Shaping a nanobody interface against an SH2 domain

A protein surface that mixes aromatic rings with charged loops poses two chemical problems. A binder must cover the nonpolar groups closely, and it must compensate the polar groups for the water it displaces. Here a nanobody faced such a surface on an SH2 domain-containing protein from Helobdella robusta.

Target sequence: MLIRWYHGPITRQEAESRLRNEREGSYLIRNSESNRLDYSLSIKSSNGCVHLKIVTNHEGRFILGQCSQPFASVPKMIQYYTLNKLPIKGAEHMSLTFPVGY

Starting nanobody: DVQLVESGGGLVHPGGSLRLSCAASGRDFFKYITGWFRQAPGKDREFVAAINNVLEITYYADSVQGRFTISRDNDKNSVYLQMNSLKPEDTAVYYCAAGDRSYDPTRPEDYDYWGRGTQVTVSS

Computed backbone of the complex, before any changes:
Amino acid sequence: MLIRWYHGPITRQEAESRLRNEREGSYLIRNSESNRLDYSLSIKSSNGCVHLKIVTNHEGRFILGQCSQPFASVPKMIQYYTLNKLPIKGAEHMSLTFPVGY
Amino acid sequence: DVQLVESGGGLVHPGGSLRLSCAASGRDFFKYITGWFRQAPGKDREFVAAINNVLEITYYADSVQGRFTISRDNDKNSVYLQMNSLKPEDTAVYYCAAGDRSYDPTRPEDYDYWGRGTQVTVSS
Repeated sequence: MLIRWYHGPITRQEAESRLRNEREGSYLIRNSESNRLDYSLSIKSSNGCVHLKIVTNHEGRFILGQCSQPFASVPKMIQYYTLNKLPIKGAEHMSLTFPVGY
Repeated sequence: DVQLVESGGGLVHPGGSLRLSCAASGRDFFKYITGWFRQAPGKDREFVAAINNVLEITYYADSVQGRFTISRDNDKNSVYLQMNSLKPEDTAVYYCAAGDRSYDPTRPEDYDYWGRGTQVTVSS
């Protein structure tokens, strides 16, 4: 019931601040700055933070960074990538390992 | 632009159950935070429950926790409030609301669209 990884409408810069001292694979979900109805995933990498927009396809399913398979919900997407490597160039060695609490 | 129509209100005895429905029109309704508020005569409108379907997060007022359940049917573009173990104190007009700014889903100010309400009366 409690979603620890959702941080609301924080900015990209605020997300980076919250991830700065976290381990690689730490992550959070936030609202997109360009559209409050959309979401972004922010992830701590070895070289800083990676930010990926979660987009909706024409069927209303969710795609991570336009590269992933479609998912029925954001939590299902998150669950999948806790067990599987991210589908993103430069981050293919990582999974969503450590949710950052809000 | 979103339009909301509530239904399912009525008269029920204490301990009974009702299911409220909120039928919505509008594009991308499934992305909105949808909530239920209620207002009894002479009282302020108070938060009851809300759902963020995209993140699968539900919120409940303490006074209804464990008795009420909010749920959503994306195919029917509808949100439901299942109300069990009803008490006379639950008597109110129930309003459906939707918004895209819910940092705090309990705040009426964060909801842009409102239905006209449906009466729920719990009485012997």

All structures and binding outcomes described here were computed, not measured. Numbering is sequential along each chain rather than by an antibody scheme, and residues belong to the binder unless assigned to the target.

In the starting model, all three binding loops made contact. CDR1 lay against target L37, D38, T56 and F62, CDR2 covered a patch including target W5, Y6, Y39 and V74, and CDR3 reached target P9 and R36.

1. Our calculations indicated that Y32W was roughly neutral toward complex formation. In CDR1, tyrosine had rested on target L37, whereas tryptophan only grazed it. The larger ring offered no evident advantage, and the starting design was kept.

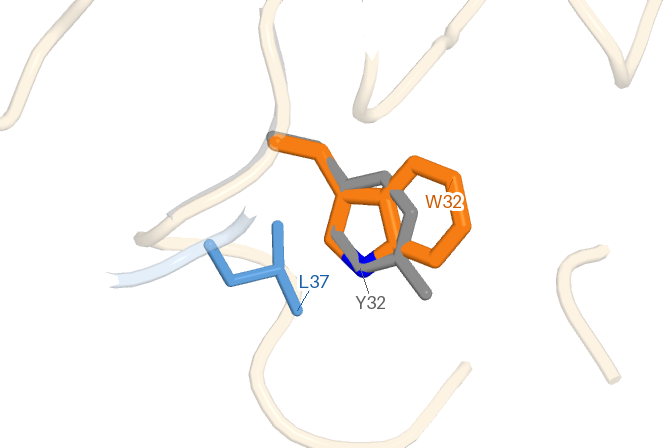
Y32W beside target L37, with the old side chain in gray, the new one in orange and the target in blue. Here and below, any dashes link polar atoms that lie close in one sampled model; the text goes by what most predictions agree on, which may be fewer bonds.

2. With K31F, I57Y and R101W, the modelled interface was worse than that of the starting design. K31 had formed a salt bridge with target D38, I57 had touched target I3, and R101 had lain near target R36. Phenylalanine cannot keep that bridge, a possible cost, but the mutant could not be placed reliably and no single replacement could be blamed.

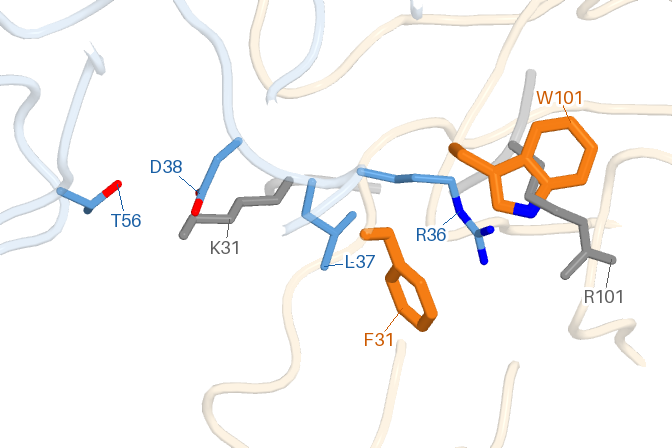
R101W and K31F laid onto the earlier design's pose, near target R36, L37, D38 and T56.

3. Predicted binding after N52R, I57L and Y103L was stronger. In CDR2, position 52 exchanged a hydrogen bond to target Y39 for a hydrogen bond and packing with target Y6. L57 kept the contact with target I3 and also reached that tyrosine, while L103 in CDR3 stayed on target P9. Fuller coverage of target Y6 may have outweighed the loss of a hydrogen bond from E56 to target S73. All three replacements were carried forward.

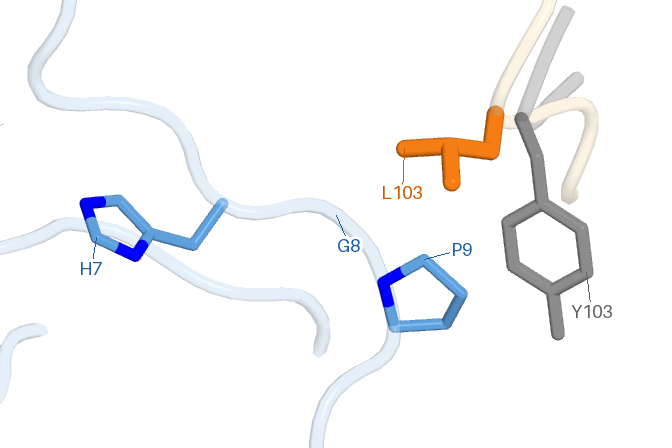
Y103L beside target H7, G8 and P9.

4. Together, F30K, R52S and R101E were expected to lower affinity greatly. The mutant had no dependable bound arrangement. Glutamate might have complemented target R36, but the same set removed the F30 ring from target T56 and F62 and shortened the side chain that had reached target Y6.

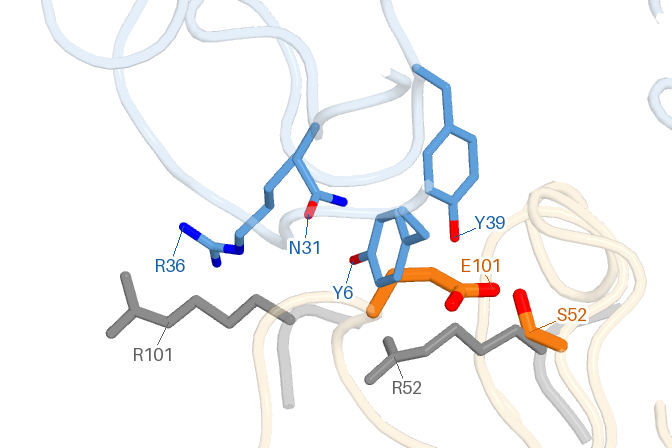
R101E and R52S superimposed on the earlier design's pose, with target Y6, N31, R36 and Y39.

5. The set L55P, R101K and L103K fell far below the best design so far in the predictions, and its placement was uncertain. L55 had nestled among target W5, Y6, I29, Y39 and V74. Proline would probably fill that space poorly and constrain CDR2, although the lysines replacing residues near target R36 and P9 may also have mattered.

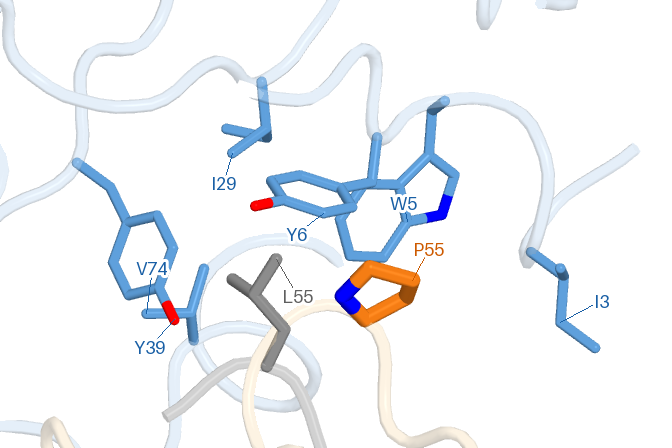
L55P among target W5, Y6, I29, Y39 and V74.

6. Our calculations indicated that V54Y strongly disfavored complex formation. This CDR2 valine had fitted against target Y39, F62 and V74. No reliable complex emerged with tyrosine, suggesting that the space could not accept a large ring.

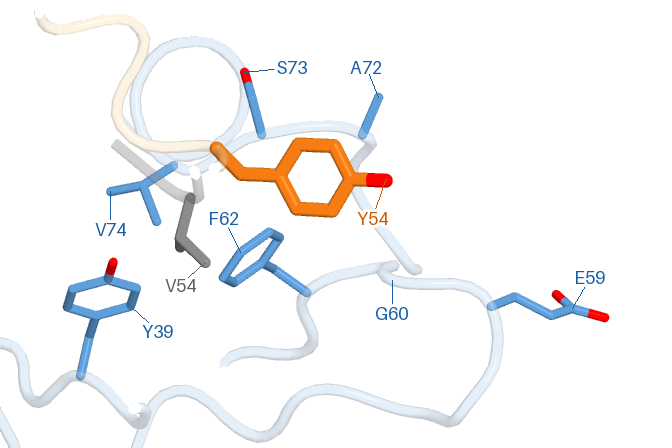
V54Y near target Y39, F62 and V74.

7. The computed interface with L55V was worse than that of the best design so far. Valine retained target W5, Y6, Y39 and V74 but no longer reached target I29. Although neighboring residues gained hydrogen bonds to target S73 and V74, leucine's extra reach appeared to be worth more.

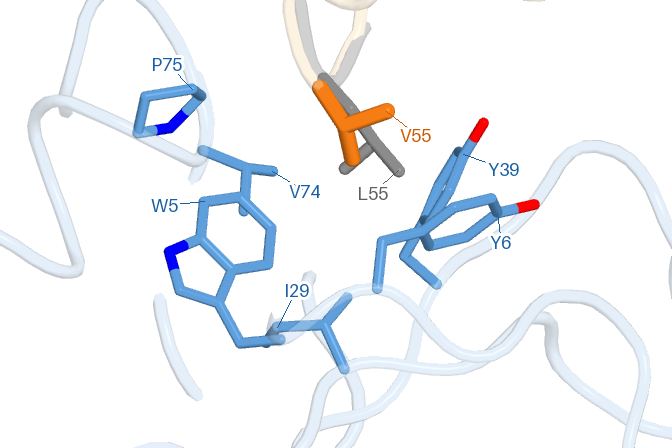
L55V with target W5, Y6, I29, Y39 and V74.

8. Predicted binding after R52K, E56Y and D100T was much weaker. The original residues had supplied, respectively, a hydrogen bond to target Y6, packing on target P75 and a salt bridge to target R36. Threonine lacks the charge for that bridge, but the model was too uncertain to reveal the new contacts.

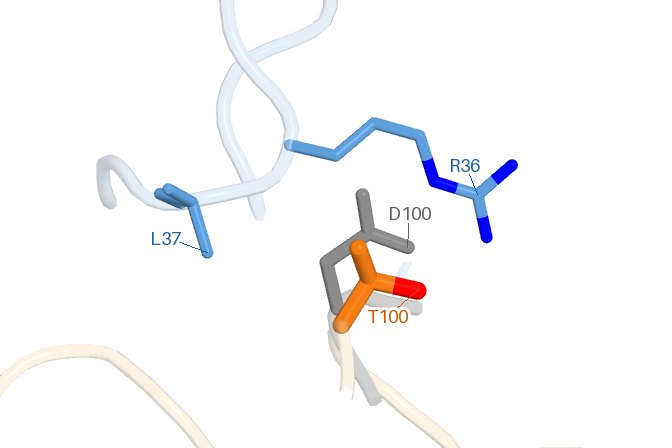
D100T beside target R36 and L37.

9. L103E was expected to leave affinity about the same. Glutamate lay against target P9 as leucine had, suggesting that this contact did not demand a hydrophobic residue. Leucine was retained.

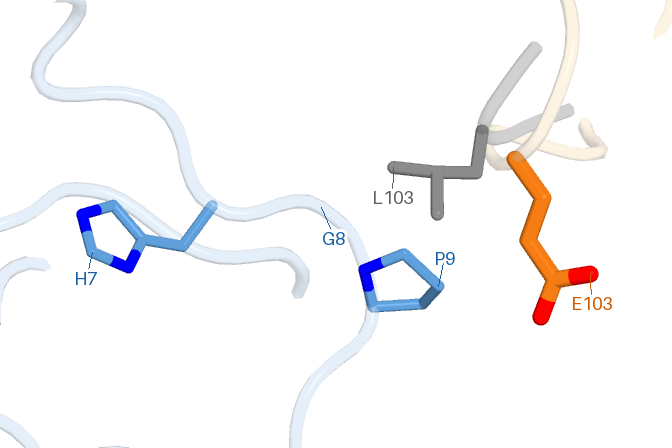
L103E beside target H7, G8 and P9.

10. The replacement R101N far outperformed the best design so far in the calculations. Arginine in CDR3 had pressed a positive charge against target R36. Asparagine removed that repulsion, settled against target N31, R36 and Y39, and hydrogen-bonded to the backbone of target R36 and D38. Its own backbone bonded to target N31 and R36. Elsewhere, K31 gained a hydrogen bond to target T56, and R52 gained one to target Y39. Both charge relief and the fit of a small amide probably helped, and R101N was carried forward.

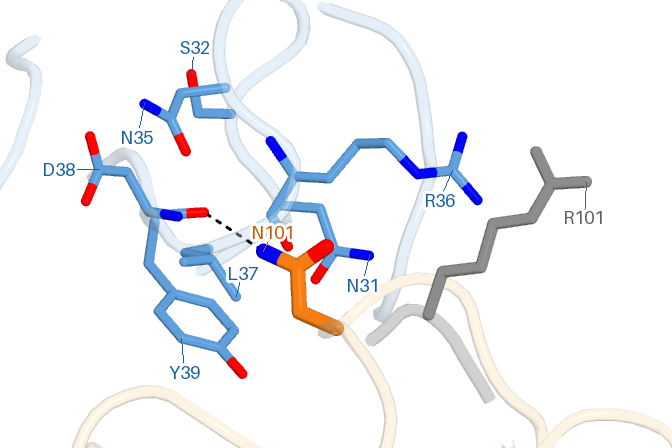
R101N with target N31, R36, D38 and Y39.

11. Our calculations indicated that K31Y heavily disfavored complex formation. Lysine had lain along target L37, paired with target D38 and hydrogen-bonded to target T56. The mutant found no convincing position on the target, plausibly because a bulky neutral ring could not stand in for a flexible cation.

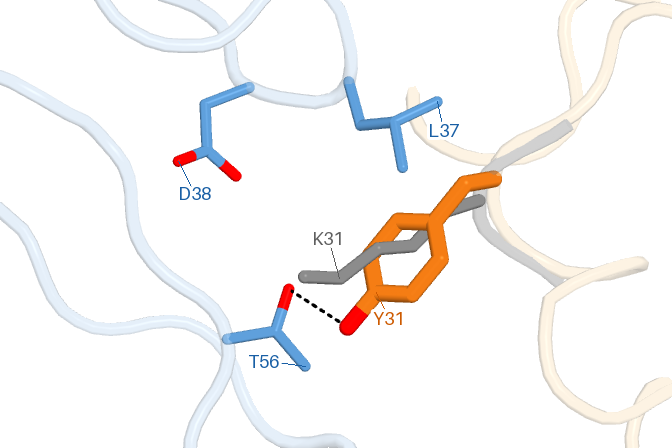
K31Y near target L37, D38 and T56.

12. With N53L, V54A and D110E, the predicted interface was poorer than that of the best design so far. Positions 53 in CDR2 and 110 in CDR3 made no lasting target contact before or after. A54 still touched target Y39 and F62 and gained a backbone hydrogen bond with target V74. However, R52 lost target Y39 and L55 lost target I29, suggesting a less favorable seating of CDR2.

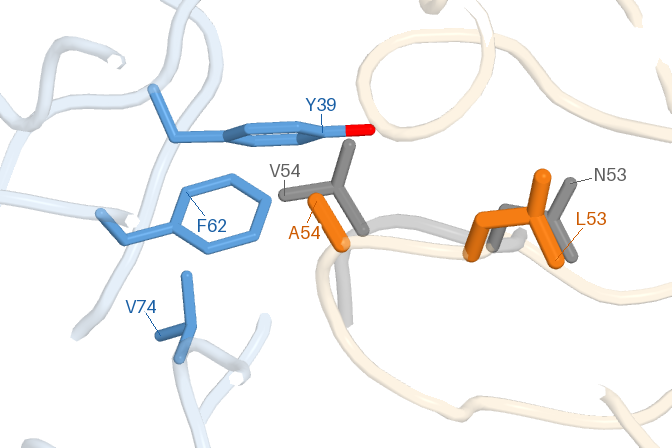
V54A and N53L with target Y39, F62 and V74.

13. Modelled binding after Y32R, N53L and V54A was much weaker. R32 kept tyrosine's contact with target L37, and L53 remained unengaged. CDR2 again gained the backbone bond while R52 lost target Y39 and L55 lost target I29. The contacts did not explain the larger penalty.

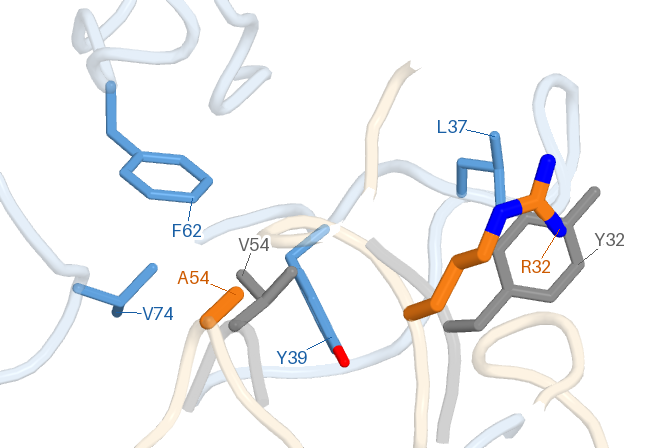
V54A and Y32R with target L37, Y39, F62 and V74.

14. T34V, V54A and L103F were expected to lower affinity sharply. Position 34 in CDR1 stayed out of the interface. L103 had by now no steady partner, whereas phenylalanine reached target Y6, G8, P9 and Y102. This added packing did not rescue a mutant in which R52 and L55 suffered the same losses as before.

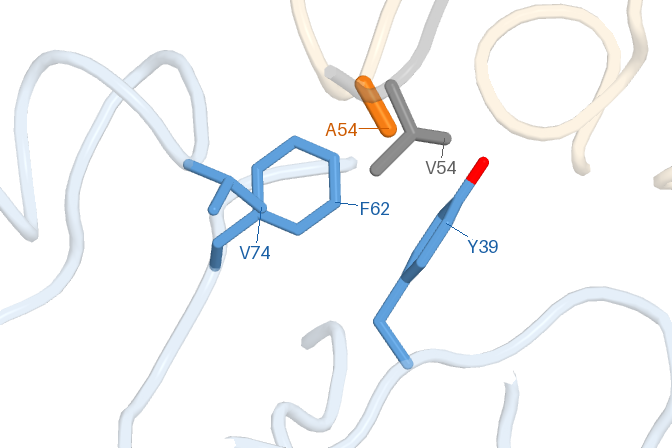
V54A beside target Y39, F62 and V74.

15. The set Y32R, V54A and D104S was predicted to underperform the best design so far. R32 remained on target L37, A54 made its backbone bond to target V74, and position 104 in CDR3 had no stable contact in either form. R52 lost its hydrogen bonds to both target Y6 and Y39, which may account for the decline.

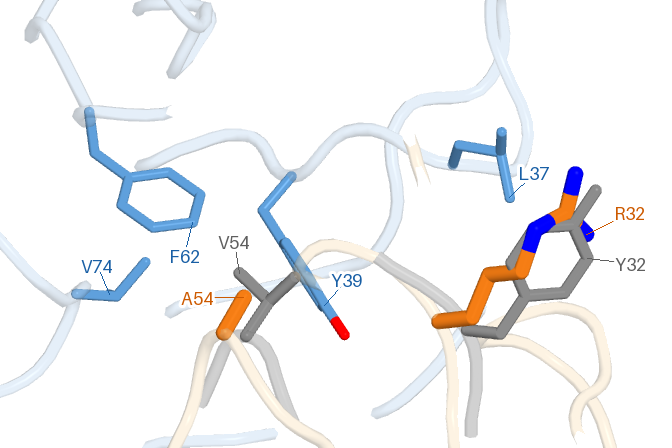
V54A and Y32R near target L37, Y39, F62 and V74.

16. Our calculations indicated that V54A alone disfavored complex formation. It was sufficient to add the backbone bond to target V74 while separating R52 from target Y39 and L55 from target I29. Taken with V54Y, this suggested that valine was small enough to fit yet large enough to hold its neighbors in place.

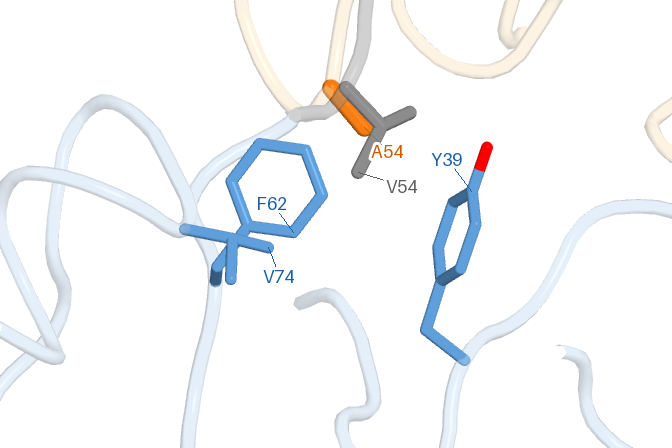
V54A with target Y39, F62 and V74.

17. The interface computed for D28G, Y32R and V54A was worse than that of the best design so far. Neither residue at position 28 in CDR1 held a steady contact, and R32 stayed on target L37. N101 gained hydrogen bonds to target L37 and Y39, but these apparently did not offset the recurring losses that accompanied A54.

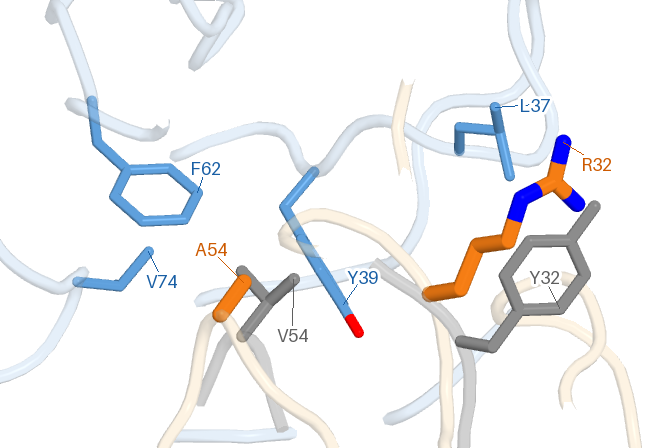
V54A and Y32R beside target L37, Y39, F62 and V74.

18. Predicted binding after Y32R, R52N and N101R was far weaker. R32 preserved the contact with target L37, but N52 gave up the hydrogen bonds to target Y6 and Y39 and scarcely reached the latter. R101 lost the asparagine's hydrogen-bond network and returned a positive charge to the vicinity of target R36. Both reversions probably contributed.

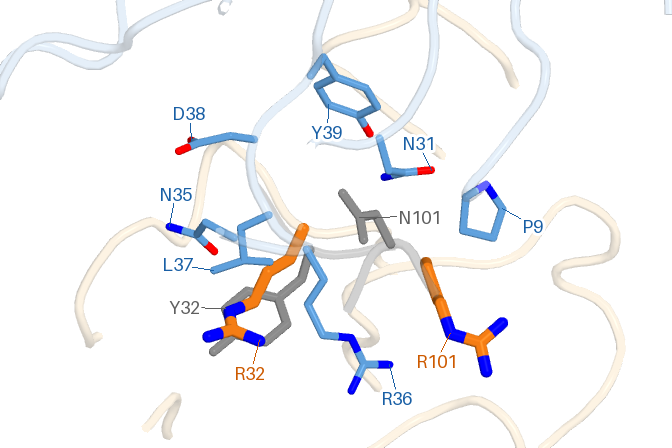
N101R and Y32R with target P9, N31, R36, L37, D38 and Y39.

The best design overall was mutant 10, carrying N52R, I57L, R101N and Y103L. It was predicted to bind far better than the starting nanobody, and its interface was modelled with moderate confidence.

Final sequence: DVQLVESGGGLVHPGGSLRLSCAASGRDFFKYITGWFRQAPGKDREFVAAIRNVLELTYYADSVQGRFTISRDNDKNSVYLQMNSLKPEDTAVYYCAAGDNSLDPTRPEDYDYWGRGTQVTVSS

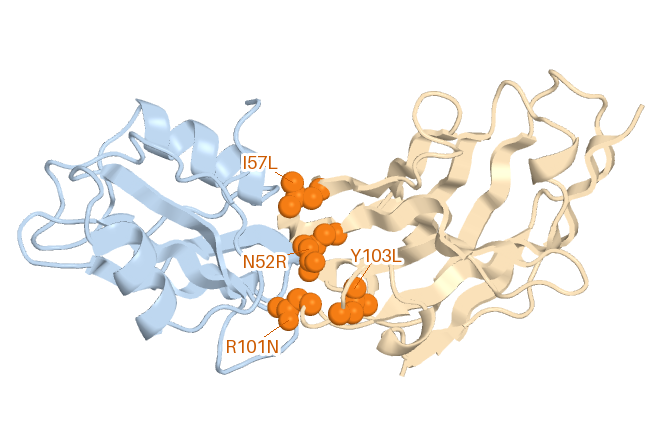
The final complex, with the target in pale blue, the binder in pale orange and the side chains that differ from the start as orange spheres.

For this target, the predictions favored a closely fitted hydrophobic center flanked by specific polar partners. The center used an aromatic F30 against target F62, a compact V54 against target Y39 and F62, and an L55 long enough to reach target I29, with L57 on target Y6. Around it, K31 and D100 complemented the charges of target D38 and R36, and R52 hydrogen-bonded to target Y6 and Y39. The clearest single gain came from a small neutral amide at position 101, able to bond to the backbone of the target loop around R36. Positions 32 and 103 tolerated the single replacements tried. The predictions argued against arginine at 101, an aromatic ring in place of K31, a much larger or smaller residue at 54, and a shorter one at 55.